The starting design is a 63-residue minibinder that lays its first strand alongside a strand of the target, the IS66 family insertion sequence element accessory protein TnpB from Accumulibacter sp. All structures and outcomes here are computed predictions, with no experimental check.

Target sequence: MIALSTRLRVWVASEPADFRCSIDGLARRVRQTLAEDPFSGALFVFRNRRRTAVKLLVYDGQGFWLCQKRLSQGRFSFWPEASPGQVLAPHALAVLLSGGDHAAAGGRRQWPSGSTRSA

Starting binder sequence: MIFDFSKFKGIPLELLEAFSEGFDEIIFAKNGNEVRLKNLKDKSSKERKEILKEAKRRIRELQ

Binder D24, E25, I27 and A29 form backbone hydrogen bonds with target Q68, L66 and F64. Binder L16, I26, F28 and I59 gather around target W65, while binder F19 and F23 meet target C67. From the binder's N-terminal loop, F5 reaches target L8, V58 and D60, and I11 touches target D60 and W65. Each mutant is compared with the reference, the best design up to that point, and every replacement is in the binder.

For the F23I mutant, predicted affinity declines sharply. Binder F23, in the loop before the first strand, spans target L56, C67, Q68 and K69, whereas isoleucine reaches only C67. Binder L16 and F19 also lose their hold on target W65 and C67. A shorter, branched side chain probably cannot cover the surface that the flat ring does.

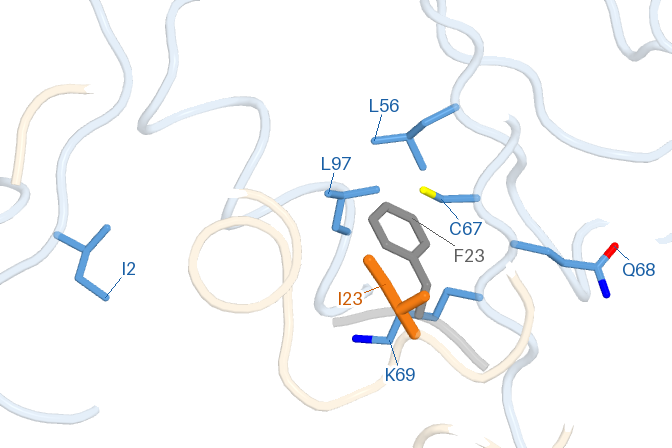
F23I near target L56, C67, Q68 and K69, with the old side chain in gray, the new one in orange and target residues in blue. The close-ups each come from a single predicted structure, whose polar contacts are dashed; the text goes by what most predictions agree on, which may be fewer bonds.

With F23M, I27L, F28M and A29H together, the predicted verdict on binding is much worse. Binder M23 retains the partners of the phenylalanine, and L27 and H29 keep the strand pairing while adding contact with target I23. Binder M28, however, touches only target W65, giving up Q62 and G63, and the binder shifts. Exchanging rings for flexible chains may be costly, but no single replacement can be blamed.

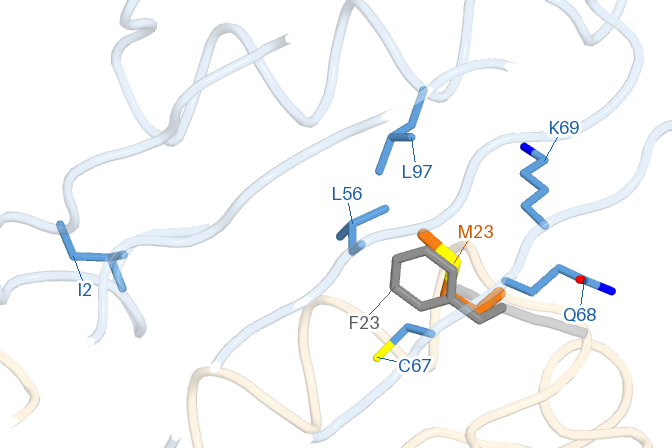
F23M near target L56, C67, Q68 and K69.

F5L appears to improve predicted binding. In the N-terminal loop, leucine leaves target L8, V58 and D60 for G41. Meanwhile binder F19, in the first helix, gains target L43, L56 and V58, although binder I27 stops resting against target L66. The smaller residue may give the helix room to settle on this hydrophobic patch. The mutant becomes the reference.

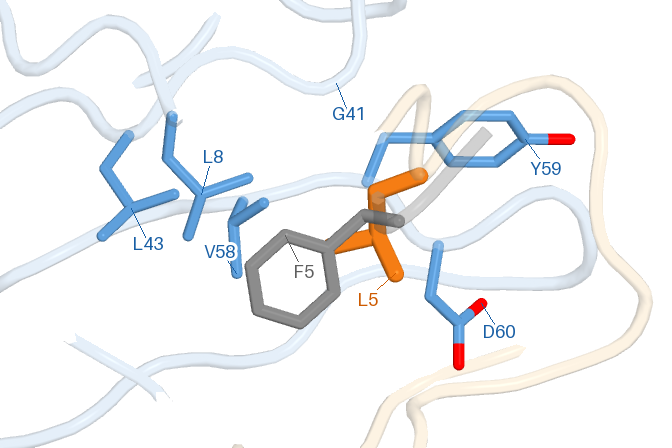
F5L near target L8, G41, L43, V58 and D60.

If L16F is introduced, binding is expected to weaken greatly. Binder L16 lies against target W65 from the first helix, but phenylalanine finds no lasting partner. The binder moves, and its F19 loses target L43 and V58. The ring is probably a poor fit for the space that leucine occupies, and L16 is kept.

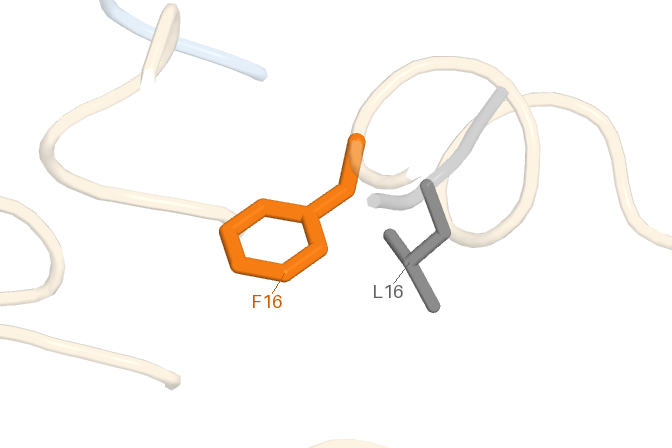
L16F, with the old binder superimposed on the new pose and no target residue near enough to draw.

As for K30E, the binder is predicted to bind about as well as before. Lysine at this first-strand position only grazes target Q62 and G63, while glutamate hydrogen-bonds to Q62. The pose changes, and binder I11 loses its backbone bond to target D60 and its contact with W65. Gains and losses may cancel, and the reference is unchanged.

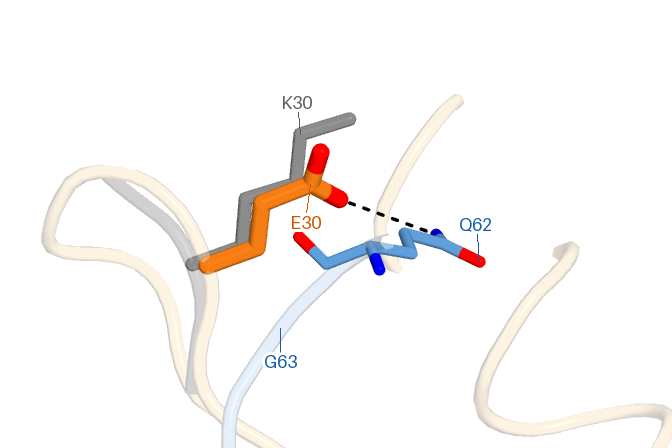
K30E beside target Q62 and G63.

F3Y, F8D, D24F and I26D together probably leave the binder binding far less tightly, as the model can no longer place it reliably. In the reference, binder F3 touches target L8, F8 skims target D60 and G61, D24 bonds to the backbone of target Q68 and R70, and I26 covers target W65 and C67. A charge at that last, nonpolar site is a plausible cause, though it is not tested alone.

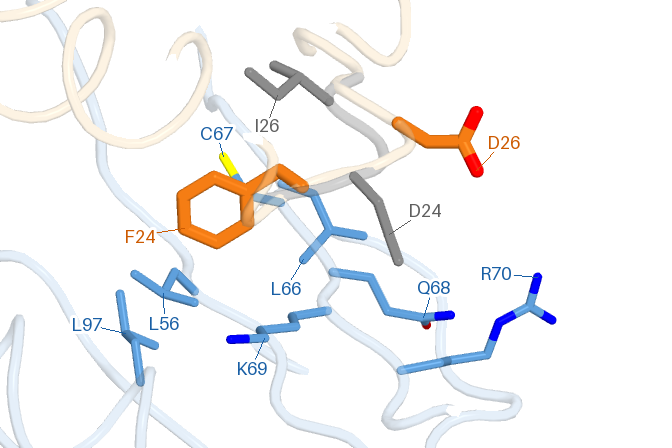
D24F and I26D near target L66, C67, Q68, K69 and R70.

For the mutant combining M1D, G22E, F28Y and D42S, predicted affinity improves. Binder E22, in the first helix, forms a salt bridge with target K69, which glycine hardly reached, and touches target I2. Binder Y28 keeps a ring against target F64 and W65 and adds hydrogen bonds to target D60 and the backbone of G63, in a shifted pose. Binder positions 1 and 42 make no persistent contact before or after. The new polar interactions are the likeliest explanation, but their shares cannot be separated. All four replacements pass into the reference.

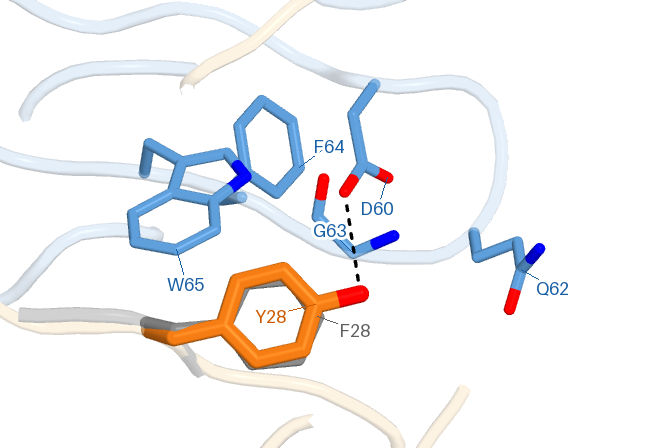
F28Y near target D60, Q62, G63, F64 and W65.

The predicted verdict on K9E is that binding holds steady. Binder K9, in the N-terminal loop, rests against target D60, and glutamate only brushes it. Reversing the charge beside an acidic residue has little effect, which suggests that this contact contributes little. The reference retains K9.

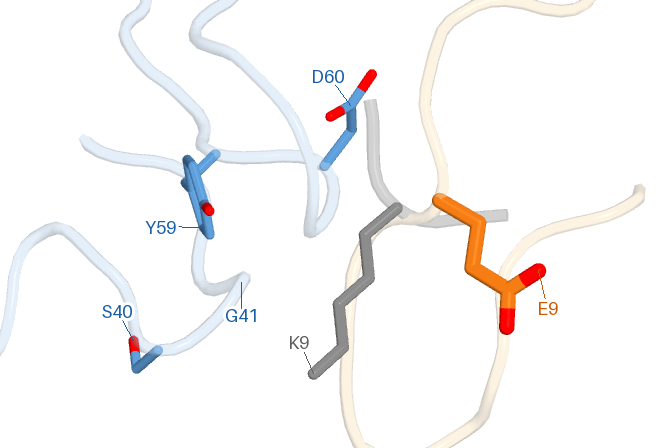
K9E near target G41, Y59 and D60.

I2P appears to strengthen binding in the prediction. Binder I2 touches target S5, whereas proline has no stable contact of its own. The gains lie farther along the loop, where binder L5 now meets target L43 and L56 and binder K7 lies against target R7. Proline restricts the backbone and may favor a loop shape that seats the leucine on the hydrophobic patch. This mutant is the new reference.

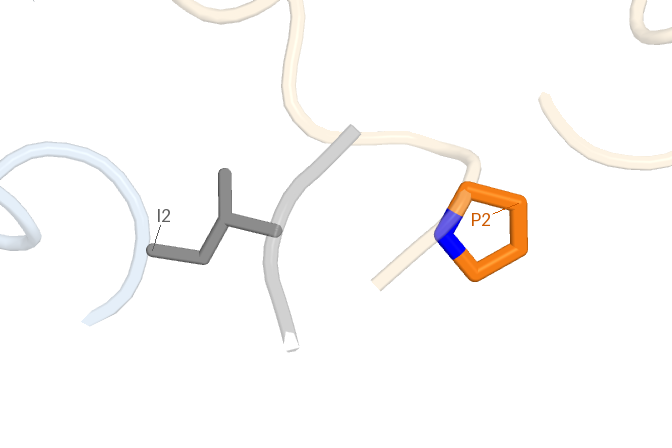
I2P, with the old binder overlaid on the new pose and no target residue within drawing range.

If D4I, D24H, Y28N and K30S are introduced, binding is expected to weaken severely, and no dependable pose emerges. In the reference, binder D4 forms a salt bridge with target R7, D24 bonds to target Q68 and R70, Y28 covers target G63, F64 and W65, and K30 hydrogen-bonds to target Q62. Isoleucine cannot form the salt bridge and asparagine lacks the ring's surface, so several losses may compound.

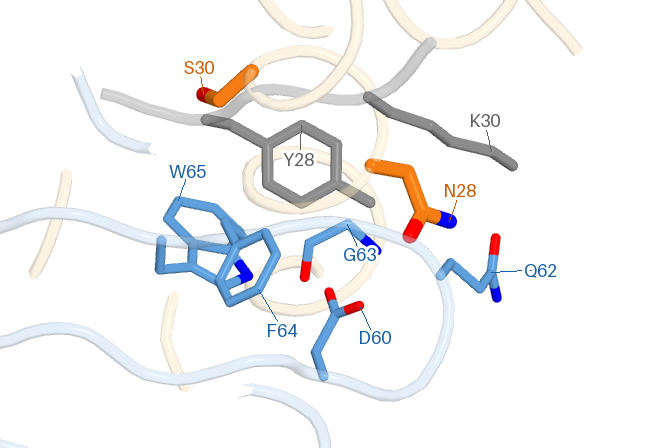
Y28N and K30S, superimposed on the earlier pose, near target Q62, G63, F64 and W65.

As for E22D, F23R, D24R and E25R together, the binder is predicted to bind far worse, with its placement left uncertain. In the reference, binder E22 pairs with target K69, F23 covers a patch that includes target L56, C67 and L97, and D24 and E25 bond to target Q68. The arginines remove the ring and bring positive charge toward target K69 and R70, and either effect could be disruptive.

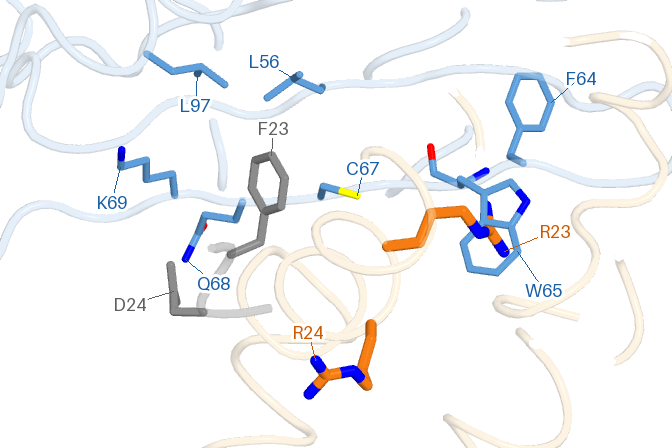
F23R and D24R, overlaid on the earlier pose, near target L56, C67, Q68 and K69.

The combination of L5F, E22G, F23E and E25D probably leaves binding much weaker, and the prediction again yields no trustworthy pose. Glycine cannot maintain the salt bridge to target K69, and glutamate puts a charge where binder F23 met target L56 and L97. The residues that touched target L43 and paired with target Q68 change too. Although neither is isolated, both charged substitutes for F23 accompany large predicted losses.

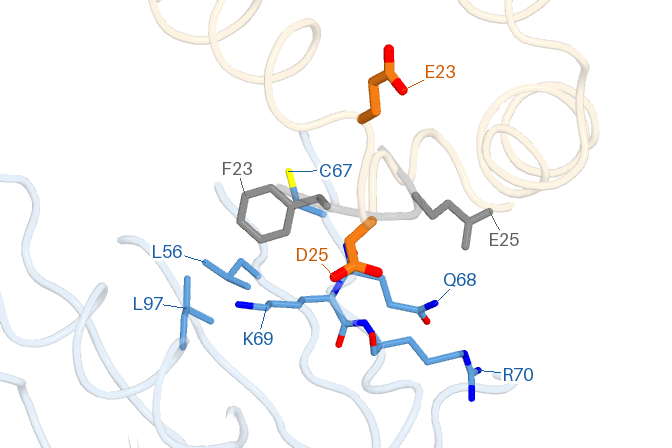
F23E and E25D, placed on the earlier pose, near target L56, C67, K69 and R70.

For the mutant with D1M, L5F, E22G and Y28F, all returns to starting residues, predicted affinity falls steeply. Binder F5 touches target L8 instead of L43 and L56, G22 lacks the salt bridge to target K69, and F28 lacks the hydrogen bond to target G63. Binder position 1 stays free of steady contact. The pose shifts, and binder S6 loses its backbone pairing with target L8. The result supports the earlier replacements as a group.

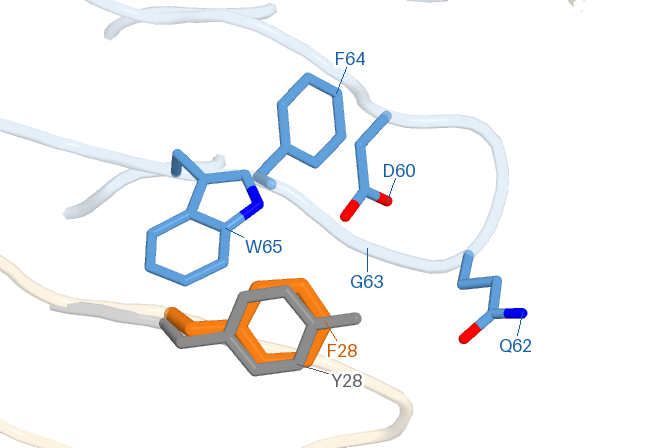
Y28F near target Q62, G63, F64 and W65.

When K30E is tried on the current reference, the predicted verdict is worse binding. Binder K30 now hydrogen-bonds to target Q62 and touches G63, while glutamate merely rests against Q62. The binder shifts, parting its L5 from target L43 and L56 and its S6 from target L8. The same replacement was neutral earlier, perhaps because the lysine then had little contact to lose.

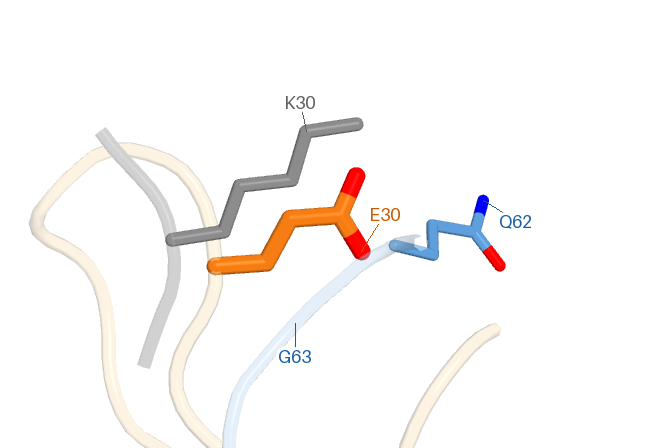
K30E next to target Q62 and G63.

I11M, E25D, Y28P and A29Y together appear to impair predicted binding severely. Binder M11 adds contact with target D60, D25 gains a salt bridge to target R70, and Y29 reaches target I23. Binder P28, however, keeps only target W65, and as the pose moves binder D4 loses target R7 and L5 loses target L43 and L56. Proline suits a strand poorly and may outweigh the gains, although its effect is not isolated.

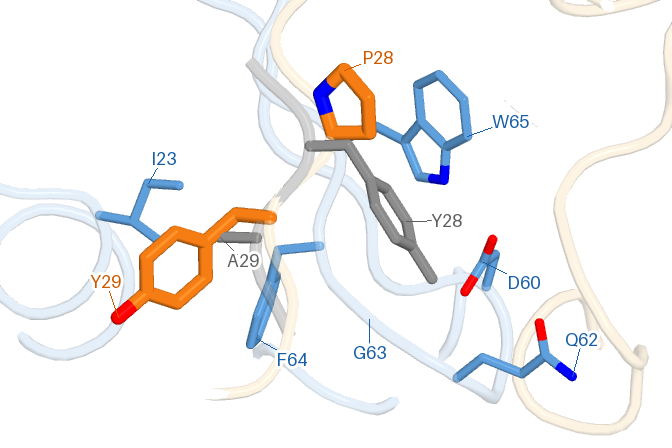
Y28P and A29Y near target I23, G63, F64 and W65.

If L16M is introduced, binding is expected to become much weaker. Methionine lies against target W65, which leucine only grazes in this reference. Yet the binder shifts, and its D4, L5 and S6 lose target R7, L56 and L8, respectively. The local contact does not explain the result. Given the similar outcome with phenylalanine, leucine's shape may matter for holding the binder's helix in position.

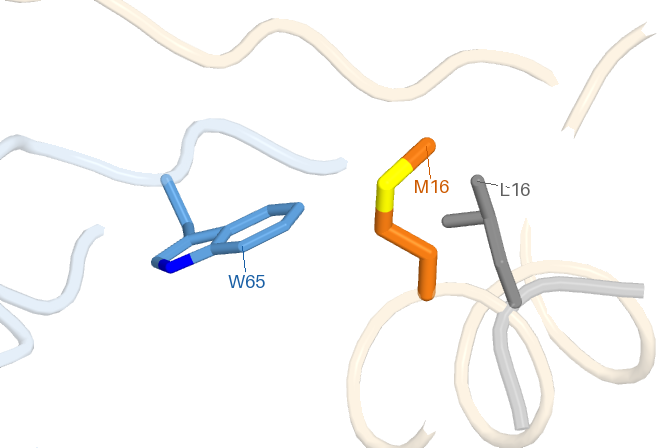
L16M beside target W65.

As for L5Y, I11H, I27L and Y28R together, the binder ends up with far weaker predicted binding. Binder Y5 leaves target L43 and L56 for A89 and P90, and H11 loses target W65. Binder L27 preserves the strand pairing and adds target I23, while R28 forms a salt bridge with target D60 but loses F64 and the hydrogen bond to G63. The pose changes, and the loop's bonds to target R7 and L8 break. The new contacts seem insufficient to offset these losses.

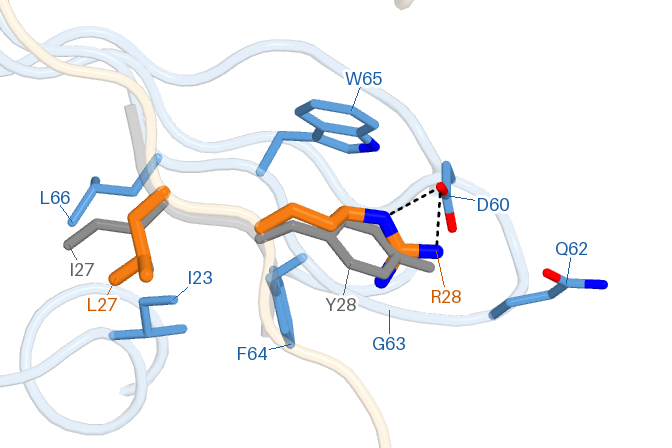
Y28R and I27L near target I23, D60, F64, W65 and L66.

P12D probably leaves the binder binding less tightly in the model. Binder P12 makes no regular contact, and aspartate only skims target W65. The binder nevertheless moves, and its D4, L5 and S6 again lose target R7, L56 and L8. This proline may help to shape the loop leading into the first helix, so it could matter without touching the target.

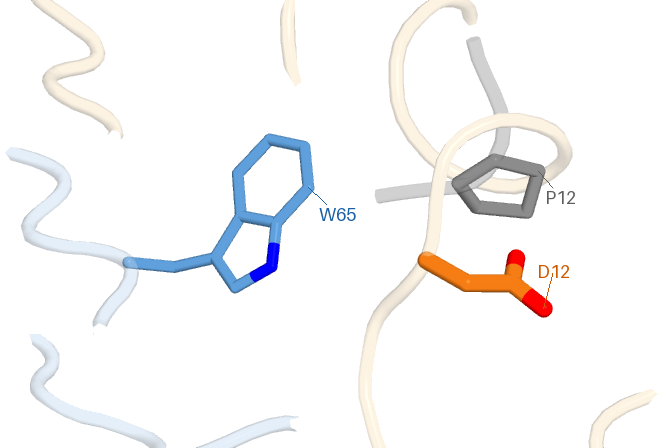
P12D beside target W65.

For the F19L mutant, predicted affinity declines. Binder F19 has no steady target contact in this reference, while leucine reaches target L56 and C67. In the altered pose binder F3 pairs with target R7, but D4 loses its salt bridge there and L5 leaves target L43 and L56 for G41. The ring may support the arrangement of helix and loop, which added direct contact does not make up for.

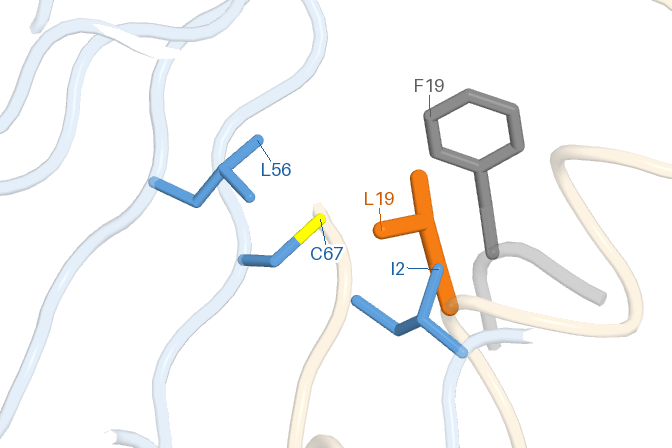
F19L, with the old binder superimposed on the new pose, near target I2, L56 and C67.

The best design overall carries M1D, I2P, F5L, G22E, F28Y and D42S. It is predicted to bind far better than the starting design, and its interface is modelled with confidence.

Final binder sequence: DPFDLSKFKGIPLELLEAFSEEFDEIIYAKNGNEVRLKNLKSKSSKERKEILKEAKRRIRELQ

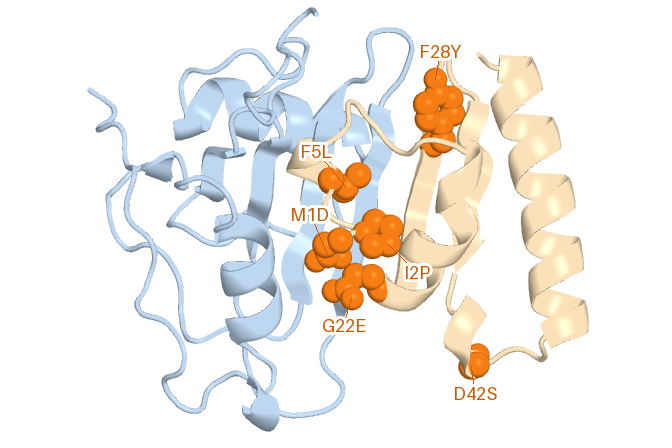
The final complex, with the target in pale blue, the binder in pale orange and the side chains that differ from the start as orange spheres.

For this target, the predictions favor a binder strand, residues 24 to 29, paired through its backbone with target F64, L66 and Q68 and flanked by nonpolar side chains. Binder position 23 is best served by phenylalanine, spread over target L56, C67 and L97. Isoleucines at binder positions 11, 26 and 59 surround target W65, along with a tyrosine at 28 that also hydrogen-bonds to target G63. At the edges, the favored design pairs binder E22 with target K69, D4 with target R7 and K30 with target Q62. The evidence for D4, E22, I26 and Y28 comes only from combined replacements.

The predictions also favor an N-terminal loop with prolines at binder positions 2 and 12, leucine at 5 against target L43 and L56, and S6 paired with target L8. In the first helix, L16 and F19 are preferred despite making little direct contact in the final design. Isoleucine at position 23 is disfavored, as are combinations that put charge at 23 or 26, remove the ring at 28 or place an aromatic residue at 5. A new local contact is generally a poor trade when it comes with displacement of the N-terminal loop.